Designing a nanobody against a WYL domain-containing protein

How does a binder grip a surface made mostly of strands? Such a site offers backbone groups that need precisely placed hydrogen-bond partners, and here it also mixes nonpolar side chains with charges of both signs. The target is a WYL domain-containing protein from a Tissierellia bacterium, possibly a single domain of it, and the binder is a 125-residue nanobody.

Target sequence: MKVVAKPIEVLAVFSTDGNIRPYRFRVESQNHMQMIRVDRVICVEEERVAGIHAIHFDCRSRINDQEVMYQLRYQTHDCRWILFKI

Starting nanobody: EVQLVESGGGLVQPGGSLRLSCAASGFTFGLYTLAWFRQAPGKEREGVSGIFNLDGRIYYADSVKGRFTISSDNAKNTVYLQMNSLRPEDTAVYYCARVHYLDDVRTGNTDHTYWGKGTLVTVSS

Predicted complex (target, then binder):
Amino acid sequence: MKVVAKPIEVLAVFSTDGNIRPYRFRVESQNHMQMIRVDRVICVEEERVAGIHAIHFDCRSRINDQEVMYQLRYQTHDCRWILFKI
Amino acid sequence: EVQLVESGGGLVQPGGSLRLSCAASGFTFGLYTLAWFRQAPGKEREGVSGIFNLDGRIYYADSVKGRFTISSDNAKNTVYLQMNSLRPEDTAVYYCARVHYLDDVRTGNTDHTYWGKGTLVTVSS
Repeated sequence: MKVVAKPIEVLAVFSTDGNIRPYRFRVESQNHMQMIRVDRVICVEEERVAGIHAIHFDCRSRINDQEVMYQLRYQTHDCRWILFKI
Repeated sequence: EVQLVESGGGLVQPGGSLRLSCAASGFTFGLYTLAWFRQAPGKEREGVSGIFNLDGRIYYADSVKGRFTISSDNAKNTVYLQMNSLRPEDTAVYYCARVHYLDDVRTGNTDHTYWGKGTLVTVSS
């Protein structure tokens, strides 16, 4: 996977039991917005670096008949989502 | 600090039942995979069952499928193992674990795994 660190818009559900699940996101590619469904979250990991809390989602989606692995990150302090690796 | 505290172990006759509990703290329970492993004397630790709390996917080892049921209660930060139709070969120390991938329970890959101290289950006449 290659680090791209792109800011993204995410549709996610924040459940009453503290669960956070991303369902789809939009990312700019070649001067247009591309929508990608999150077909499966494989694992999740919380990370704190210098007091910054982020949640890493390792994901898998089928895009153009190919299975693609990528990582989304949710930074809890400022509520920003990043497509970090693809 | 990740903490996992098992309870519910004990002595039971063959064919009996036990319910193990694992109280978890130090992480956001609803995001992680929780699992049960077991280790019989003189044997390697093996995966028994796991649940990915994010979406509810579950794994069972073939040796326990149909007899054991894993469940979780996110409100109580607790994962359970209901063990029915117990056999002498189920005798082991049972460990609660937080694993990285659900498939790690099947393969026994314990990289990035956090462990409880274990609870003893003895199945004996």

All structures and binding outcomes here are predictions from modeled interfaces, and none is measured. Residues are numbered sequentially along each chain, without an antibody numbering scheme. Each variant is compared with the parent sequence, meaning the best design so far, and every substitution falls in one of the nanobody's binding loops, CDR1, CDR2 or CDR3.

1. Judge the His100Lys variant, in CDR3: does predicted binding to the target drop? Result: No, it climbs sharply. The starting nanobody has no reliable modeled placement on the target, whereas the variant settles with Lys100 against the target's Cys43. Lysine's long, flexible chain may fit here better than a histidine ring, though this contact hardly explains so large a gain. The variant becomes the parent sequence.

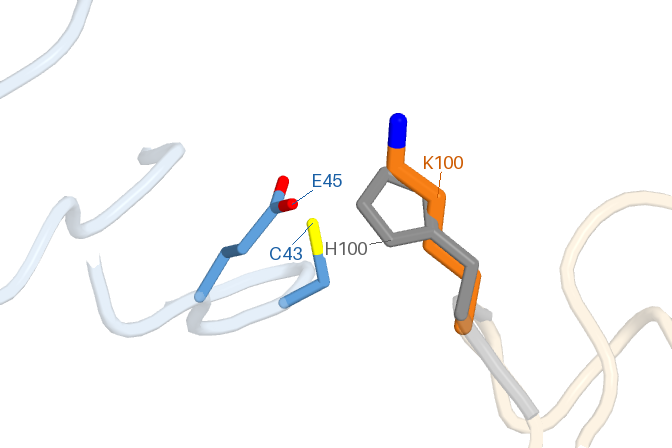
His100Lys near Cys43 and Glu45, with the old side chain in gray, the new one in orange and target residues in blue. Dashes in these pictures mark polar contacts in a single prediction; the discussion ignores those that don't recur across predictions.

2. Should you prioritize Leu54Arg, in CDR2, when choosing which binders to make? Result: No, predicted binding falls steeply. Leu54 rests against the target's Arg21 and Val41, and its backbone hydrogen-bonds to Asn19. With arginine, the model cannot place the nanobody reliably. Putting a positive charge beside Arg21 while removing a nonpolar partner for Val41 is a likely cause. Leucine stays.

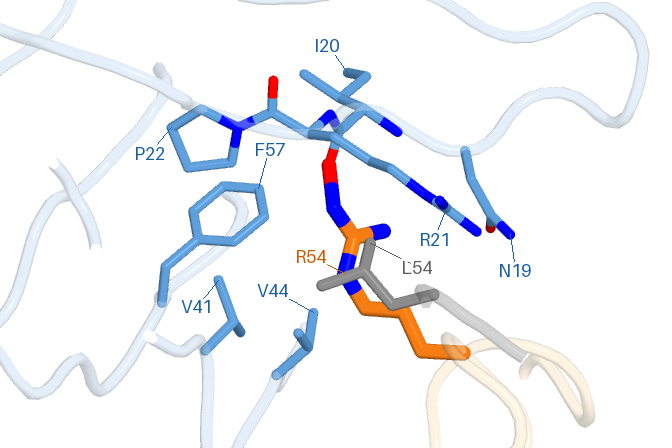
Leu54Arg among target residues including Asn19, Arg21 and Val41.

3. Is predicted binding preserved, improved, or reduced following Tyr32Asp, in CDR1? Result: Greatly reduced. Tyr32 lies against the target's Glu45 and Glu46 and hydrogen-bonds to both the side chain and backbone of Glu46. The variant has no dependable binding position, plausibly because aspartate is short and brings a negative charge toward two glutamates. Tyrosine stays.

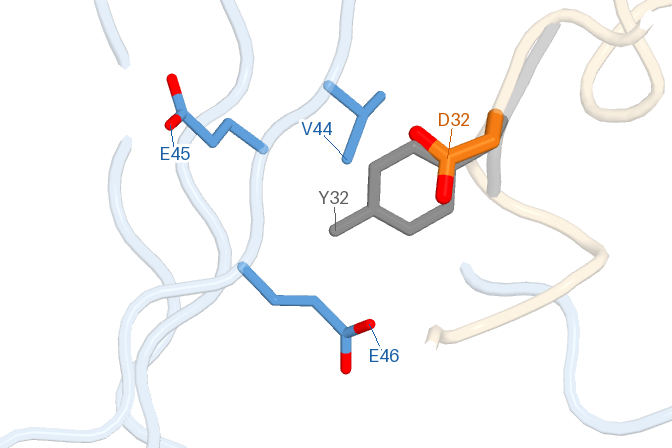
Tyr32Asp, laid onto the earlier design's pose, beside target Val44, Glu45 and Glu46.

4. Is Phe27Tyr, in CDR1, a gain-of-affinity substitution in the model? Result: No, it reduces predicted affinity. Either ring only grazes the target's Glu46, and the added hydroxyl finds no hydrogen-bond partner on the target. The contacts do not explain the loss, and the parent sequence keeps phenylalanine.

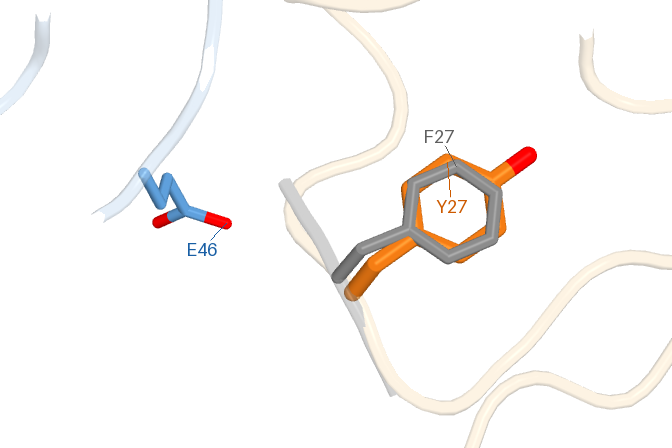
Phe27Tyr near the target's Glu46.

5. Does Asn53His, in CDR2, make the modeled binder–target association less stable? Result: Yes, it becomes less stable. Both residues hydrogen-bond through their backbone to the target's Asn19. Next door, however, the binder's Leu54 loses its own backbone bond to Asn19 while gaining contact with Val44. The bulkier histidine may shift the loop unfavorably, and it is not kept.

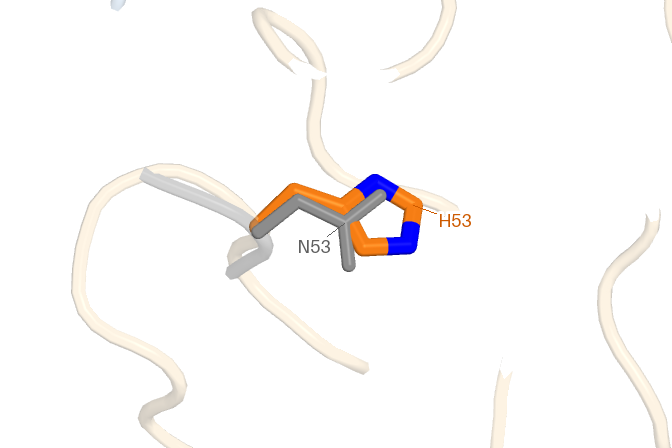
Asn53His, with no target residue close enough to be drawn.

6. Consider the Leu31Tyr variant, in CDR1: does predicted binding drop? Result: No, it climbs. Leu31 contacts the target's Val44, Glu46 and Ile55. Tyrosine keeps these partners, reaches Asn19 and hydrogen-bonds to the backbone of Ile20, so a ring with a polar tip appears to tie two parts of the site together. Elsewhere, the binder's Tyr101 gains a hydrogen bond to the target's Asp58, while Tyr32 loses its side-chain contacts with Glu46 and Asn53 loses its bond to Asn19. The parent sequence is now Leu31Tyr/His100Lys.

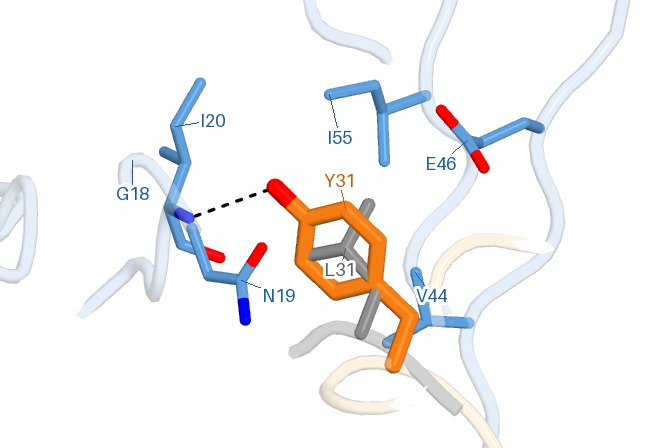
Leu31Tyr among target residues including Asn19, Ile20, Val44, Glu46 and Ile55.

7. Does His112Arg, in CDR3, deserve priority among binders to make? Result: Not particularly, as predicted binding is about the same. His112 has no lasting contact with the target, while arginine forms a salt bridge with the target's Glu45. Giving up water and side-chain freedom may cost about as much as the pairing returns. Histidine stays.

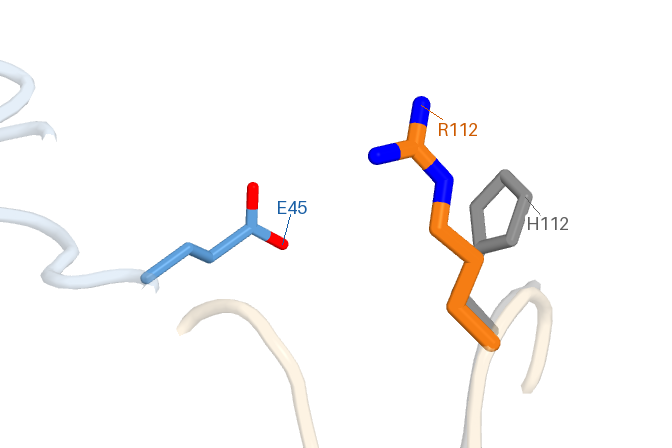
His112Arg near the target's Glu45.

8. Following Tyr31Arg, is predicted binding preserved, improved, or reduced? Result: Reduced, by a large margin. Arginine still touches the target's Val44, Glu46 and Ile55, and adds a salt bridge with Glu46 and a hydrogen bond to the Gly18 backbone. The binder's Gly30 and Leu54 also pick up contacts with Asn19. Yet tyrosine's own contact with Asn19 and its bond to Ile20 are gone, suggesting that the ring's particular fit outweighs charge pairing. Tyr31 remains.

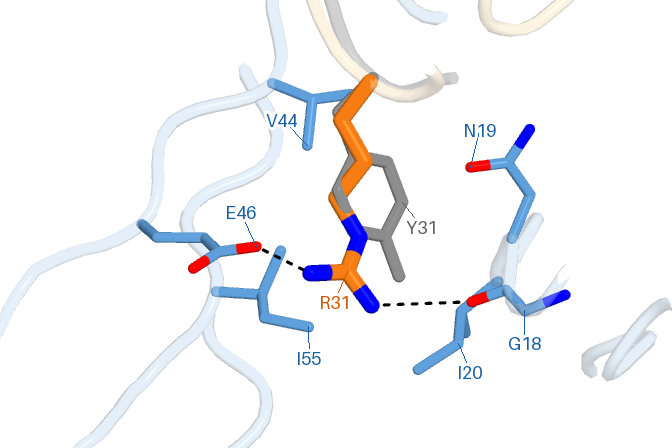
Tyr31Arg among target residues including Gly18, Ile20, Val44 and Glu46.

9. Is Asp103Glu, in CDR3, predicted to be a gain-of-affinity substitution? Result: No, modeled affinity is essentially unchanged. Neither residue holds a persistent contact with the target, so lengthening the side chain while keeping its charge probably alters little at the interface. The parent sequence stands.

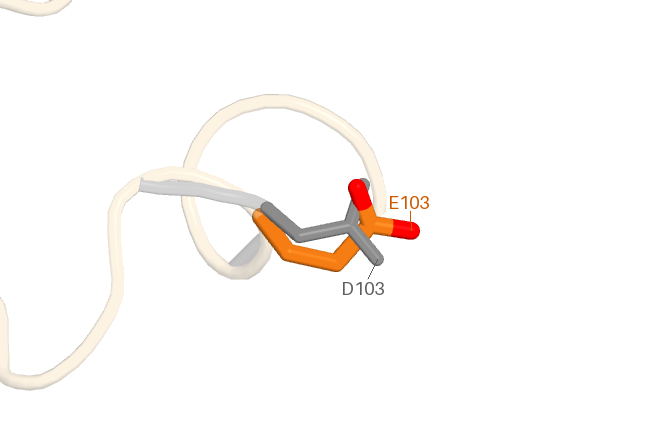
Asp103Glu, with no target residue near enough to be shown.

10. Does Tyr32Phe make the predicted association less stable? Result: Yes, stability declines. Tyr32 lies against the target's Glu45 and hydrogen-bonds to the Glu46 backbone, whereas phenylalanine only brushes Val44. The binder's Lys100 gains a salt bridge with Glu45, but Tyr101 loses its bond to Asp58. Since the substitution removes just a hydroxyl, that group probably holds the ring in place. Tyrosine is retained.

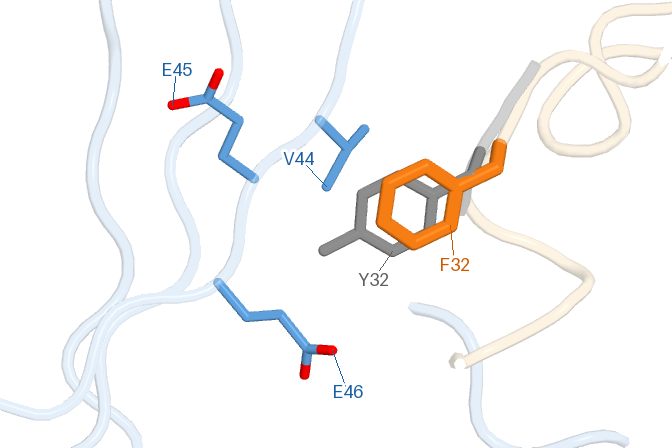
Tyr32Phe beside target Val44, Glu45 and Glu46.

11. Judge the Arg57Lys variant, in CDR2: does modeled binding drop? Result: No, it holds roughly steady. Both side chains lie against the target's Arg40 despite sharing its positive charge. Lysine gives up arginine's hydrogen bond to the Val41 backbone, which suggests that this bond contributes little overall. Arg57 stays.

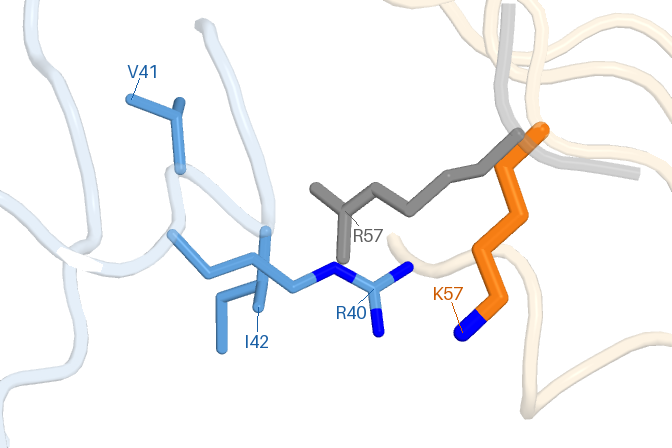
Arg57Lys beside target Arg40, Val41 and Ile42.

12. Should you prioritize Tyr32Asp now that the parent sequence carries Tyr31? Result: No, predicted binding falls severely. The contact with the target's Glu45 and the hydrogen bond to the Glu46 backbone give way to a complex that cannot be modeled with confidence. The neighboring tyrosine does not rescue it, consistent with repulsion between aspartate and this acidic stretch. The substitution is set aside.

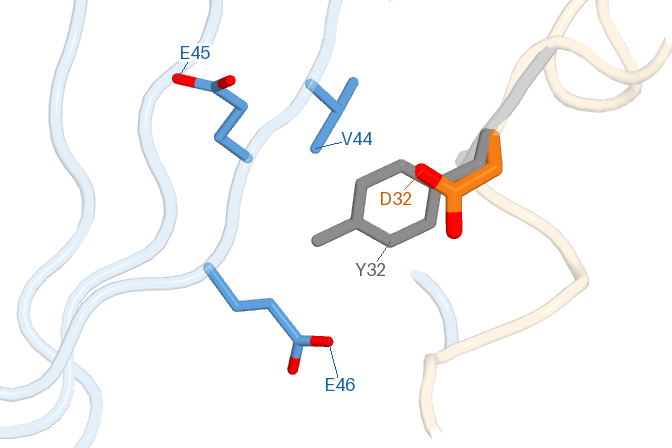
Tyr32Asp, laid onto the earlier design's pose, with target Val44, Glu45 and Glu46.

13. Is predicted binding preserved, improved, or reduced by Phe52Tyr, in CDR2? Result: Strongly reduced. Phe52 spreads across the target's Val41, Ile42, Cys43 and Val44. Tyrosine keeps only Ile42, and the binder's Tyr32 also loses contact with Glu45. This largely nonpolar patch seems to offer neither room nor a partner for a hydroxyl, so the ring is probably displaced. Phenylalanine remains.

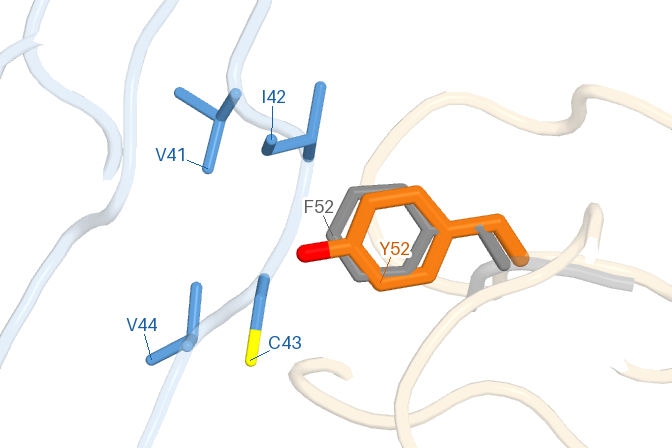
Phe52Tyr beside target Val41, Ile42, Cys43 and Val44.

14. Is Tyr31Ile a gain-of-affinity substitution in the model? Result: No, predicted affinity falls a long way. Isoleucine touches the target's Val44 and Glu46 but loses Asn19, Ile55 and the hydrogen bond to the Ile20 backbone. Even the original leucine reaches Ile55, so a short side chain that branches near the backbone appears unable to span this site. Tyr31 is kept.

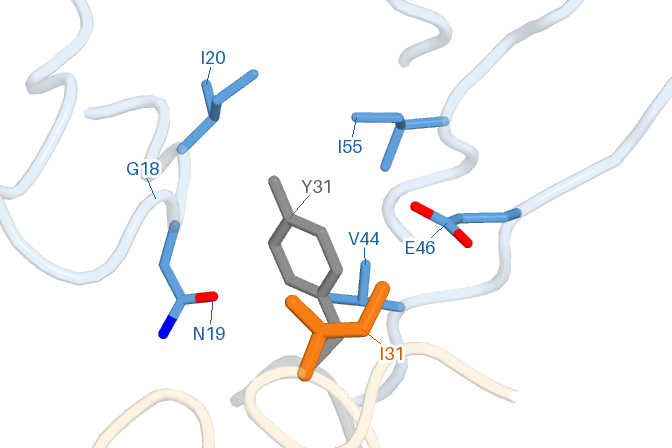
Tyr31Ile among target residues including Asn19, Ile20, Val44, Glu46 and Ile55.

15. Does Gly30Arg, in CDR1, make the modeled association less stable? Result: Yes, it becomes less stable. Gly30 only skims the target's Asn19, while arginine contacts and hydrogen-bonds to both Asn19 and the Gly18 backbone. The binder's Leu54 also gains contact with Asn19 and Val44, and Tyr101 with Met69. However, Tyr31 loses its contact with Asn19 and its bond to Ile20, so the new contacts seem to displace more valuable ones. Glycine stays.

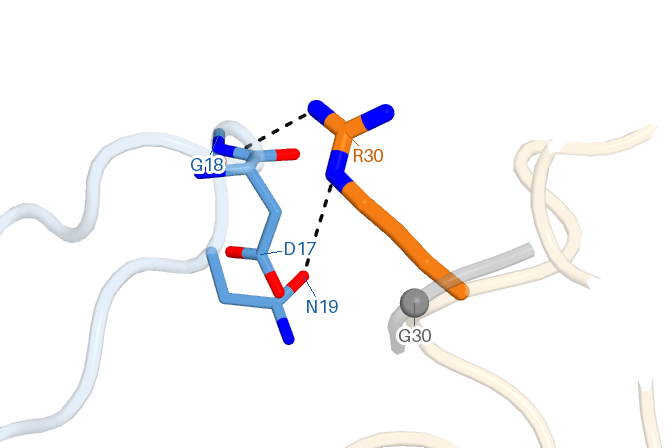
Gly30Arg near target Asp17, Gly18 and Asn19.

16. Consider the Tyr101Arg variant, in CDR3: does predicted binding drop? Result: No, it climbs. Both residues lie against the target's Ile42 and Cys43, and arginine loses tyrosine's hydrogen bond to Asp58. A positive charge may suit the nearby acidic residues, but no salt bridge appears, so the contacts leave the gain unexplained. The parent sequence becomes Leu31Tyr/His100Lys/Tyr101Arg.

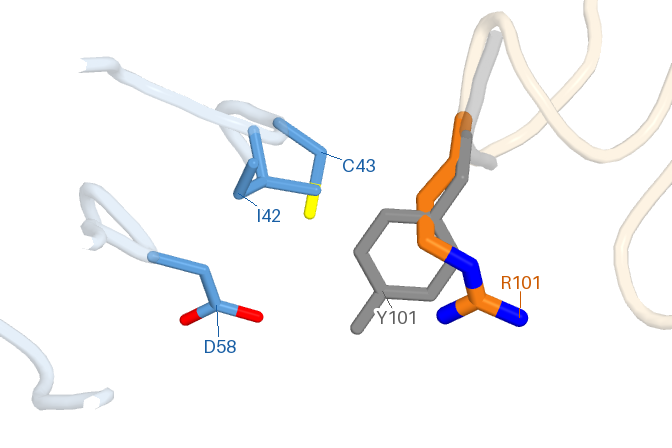
Tyr101Arg near target Ile42, Cys43 and Asp58.

17. Should you prioritize His112Arg with Arg101 in place? Result: There is no particular reason to, since predicted binding hardly changes. Arginine again forms a salt bridge with the target's Glu45 where histidine has no stable contact, and the backbone of the binder's Thr28 gains a hydrogen bond to Glu46. In two backgrounds, then, this charge pair brings no clear benefit. His112 remains.

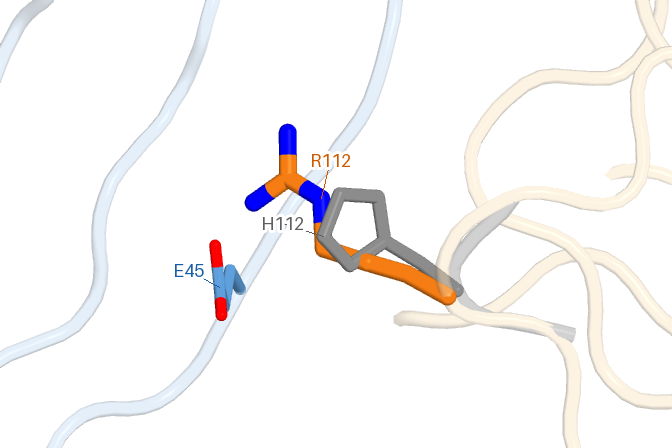
His112Arg beside the target's Glu45.

18. Is predicted binding preserved, improved, or reduced following Tyr32Arg? Result: Roughly preserved. Arginine keeps the contact with the target's Glu45 and hydrogen-bonds to the backbone of Val44 in place of Glu46. Together with the aspartate and phenylalanine variants, this suggests that the position needs a long side chain able to donate a hydrogen bond to the strand. The parent sequence keeps Tyr32.

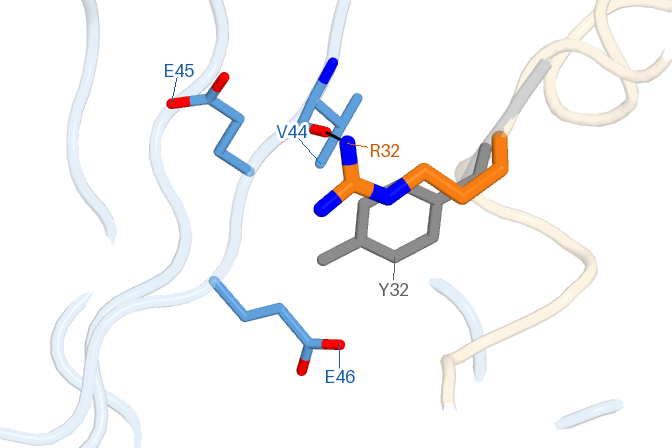
Tyr32Arg beside target Val44, Glu45 and Glu46.

The best design overall is Leu31Tyr/His100Lys/Tyr101Arg. It has a confidently modeled interface and is predicted to bind far better than the starting nanobody.

Final nanobody: EVQLVESGGGLVQPGGSLRLSCAASGFTFGYYTLAWFRQAPGKEREGVSGIFNLDGRIYYADSVKGRFTISSDNAKNTVYLQMNSLRPEDTAVYYCARVKRLDDVRTGNTDHTYWGKGTLVTVSS

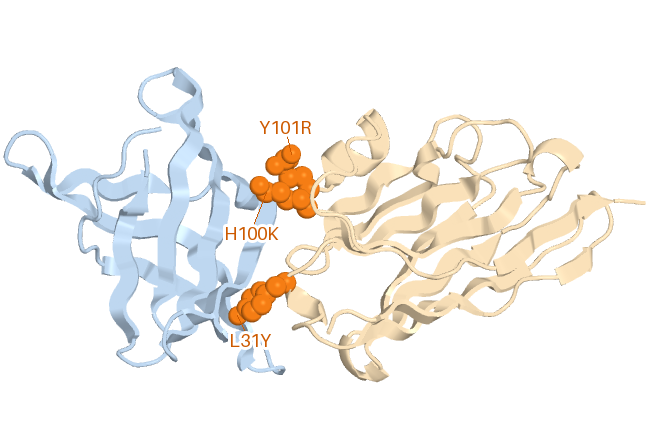
The whole final complex, with the target in pale blue, the binder in pale orange and side chains that differ from the start as orange spheres.

So what does this target want? The predictions favor a binder whose three loops cover the target's strand from Arg40 to Glu46 and reach across to Asn19, Ile20 and Arg21. In CDR1, they favor tyrosine at position 31, spanning Val44, Glu46 and Ile55 and hydrogen-bonding to the Ile20 backbone. Position 32 needs a long hydrogen-bond donor, either tyrosine or arginine, and Thr28 adds a bond to Glu46. In CDR2, nonpolar side chains are preferred: Phe52 over the target's Val41 to Cys43, and Leu54 against Arg21 and Val41. Position 57 accepts arginine or lysine. In CDR3, the long, positively charged Lys100 and Arg101 are favored around the target's Ile42 and Cys43, though neither forms a salt bridge in the final model.

The predictions argue against aspartate or phenylalanine at binder position 32, arginine at 54, isoleucine or arginine at 31, and an added hydroxyl at 52 or 27. They also disfavor the bulkier residues tried at 30 and 53, which appear to disturb their neighbors. Extra salt bridges alone earn little here, so preserve the close fit of the rings and the hydrogen bonds from positions 31 and 32 to the target's backbone before adding new contacts.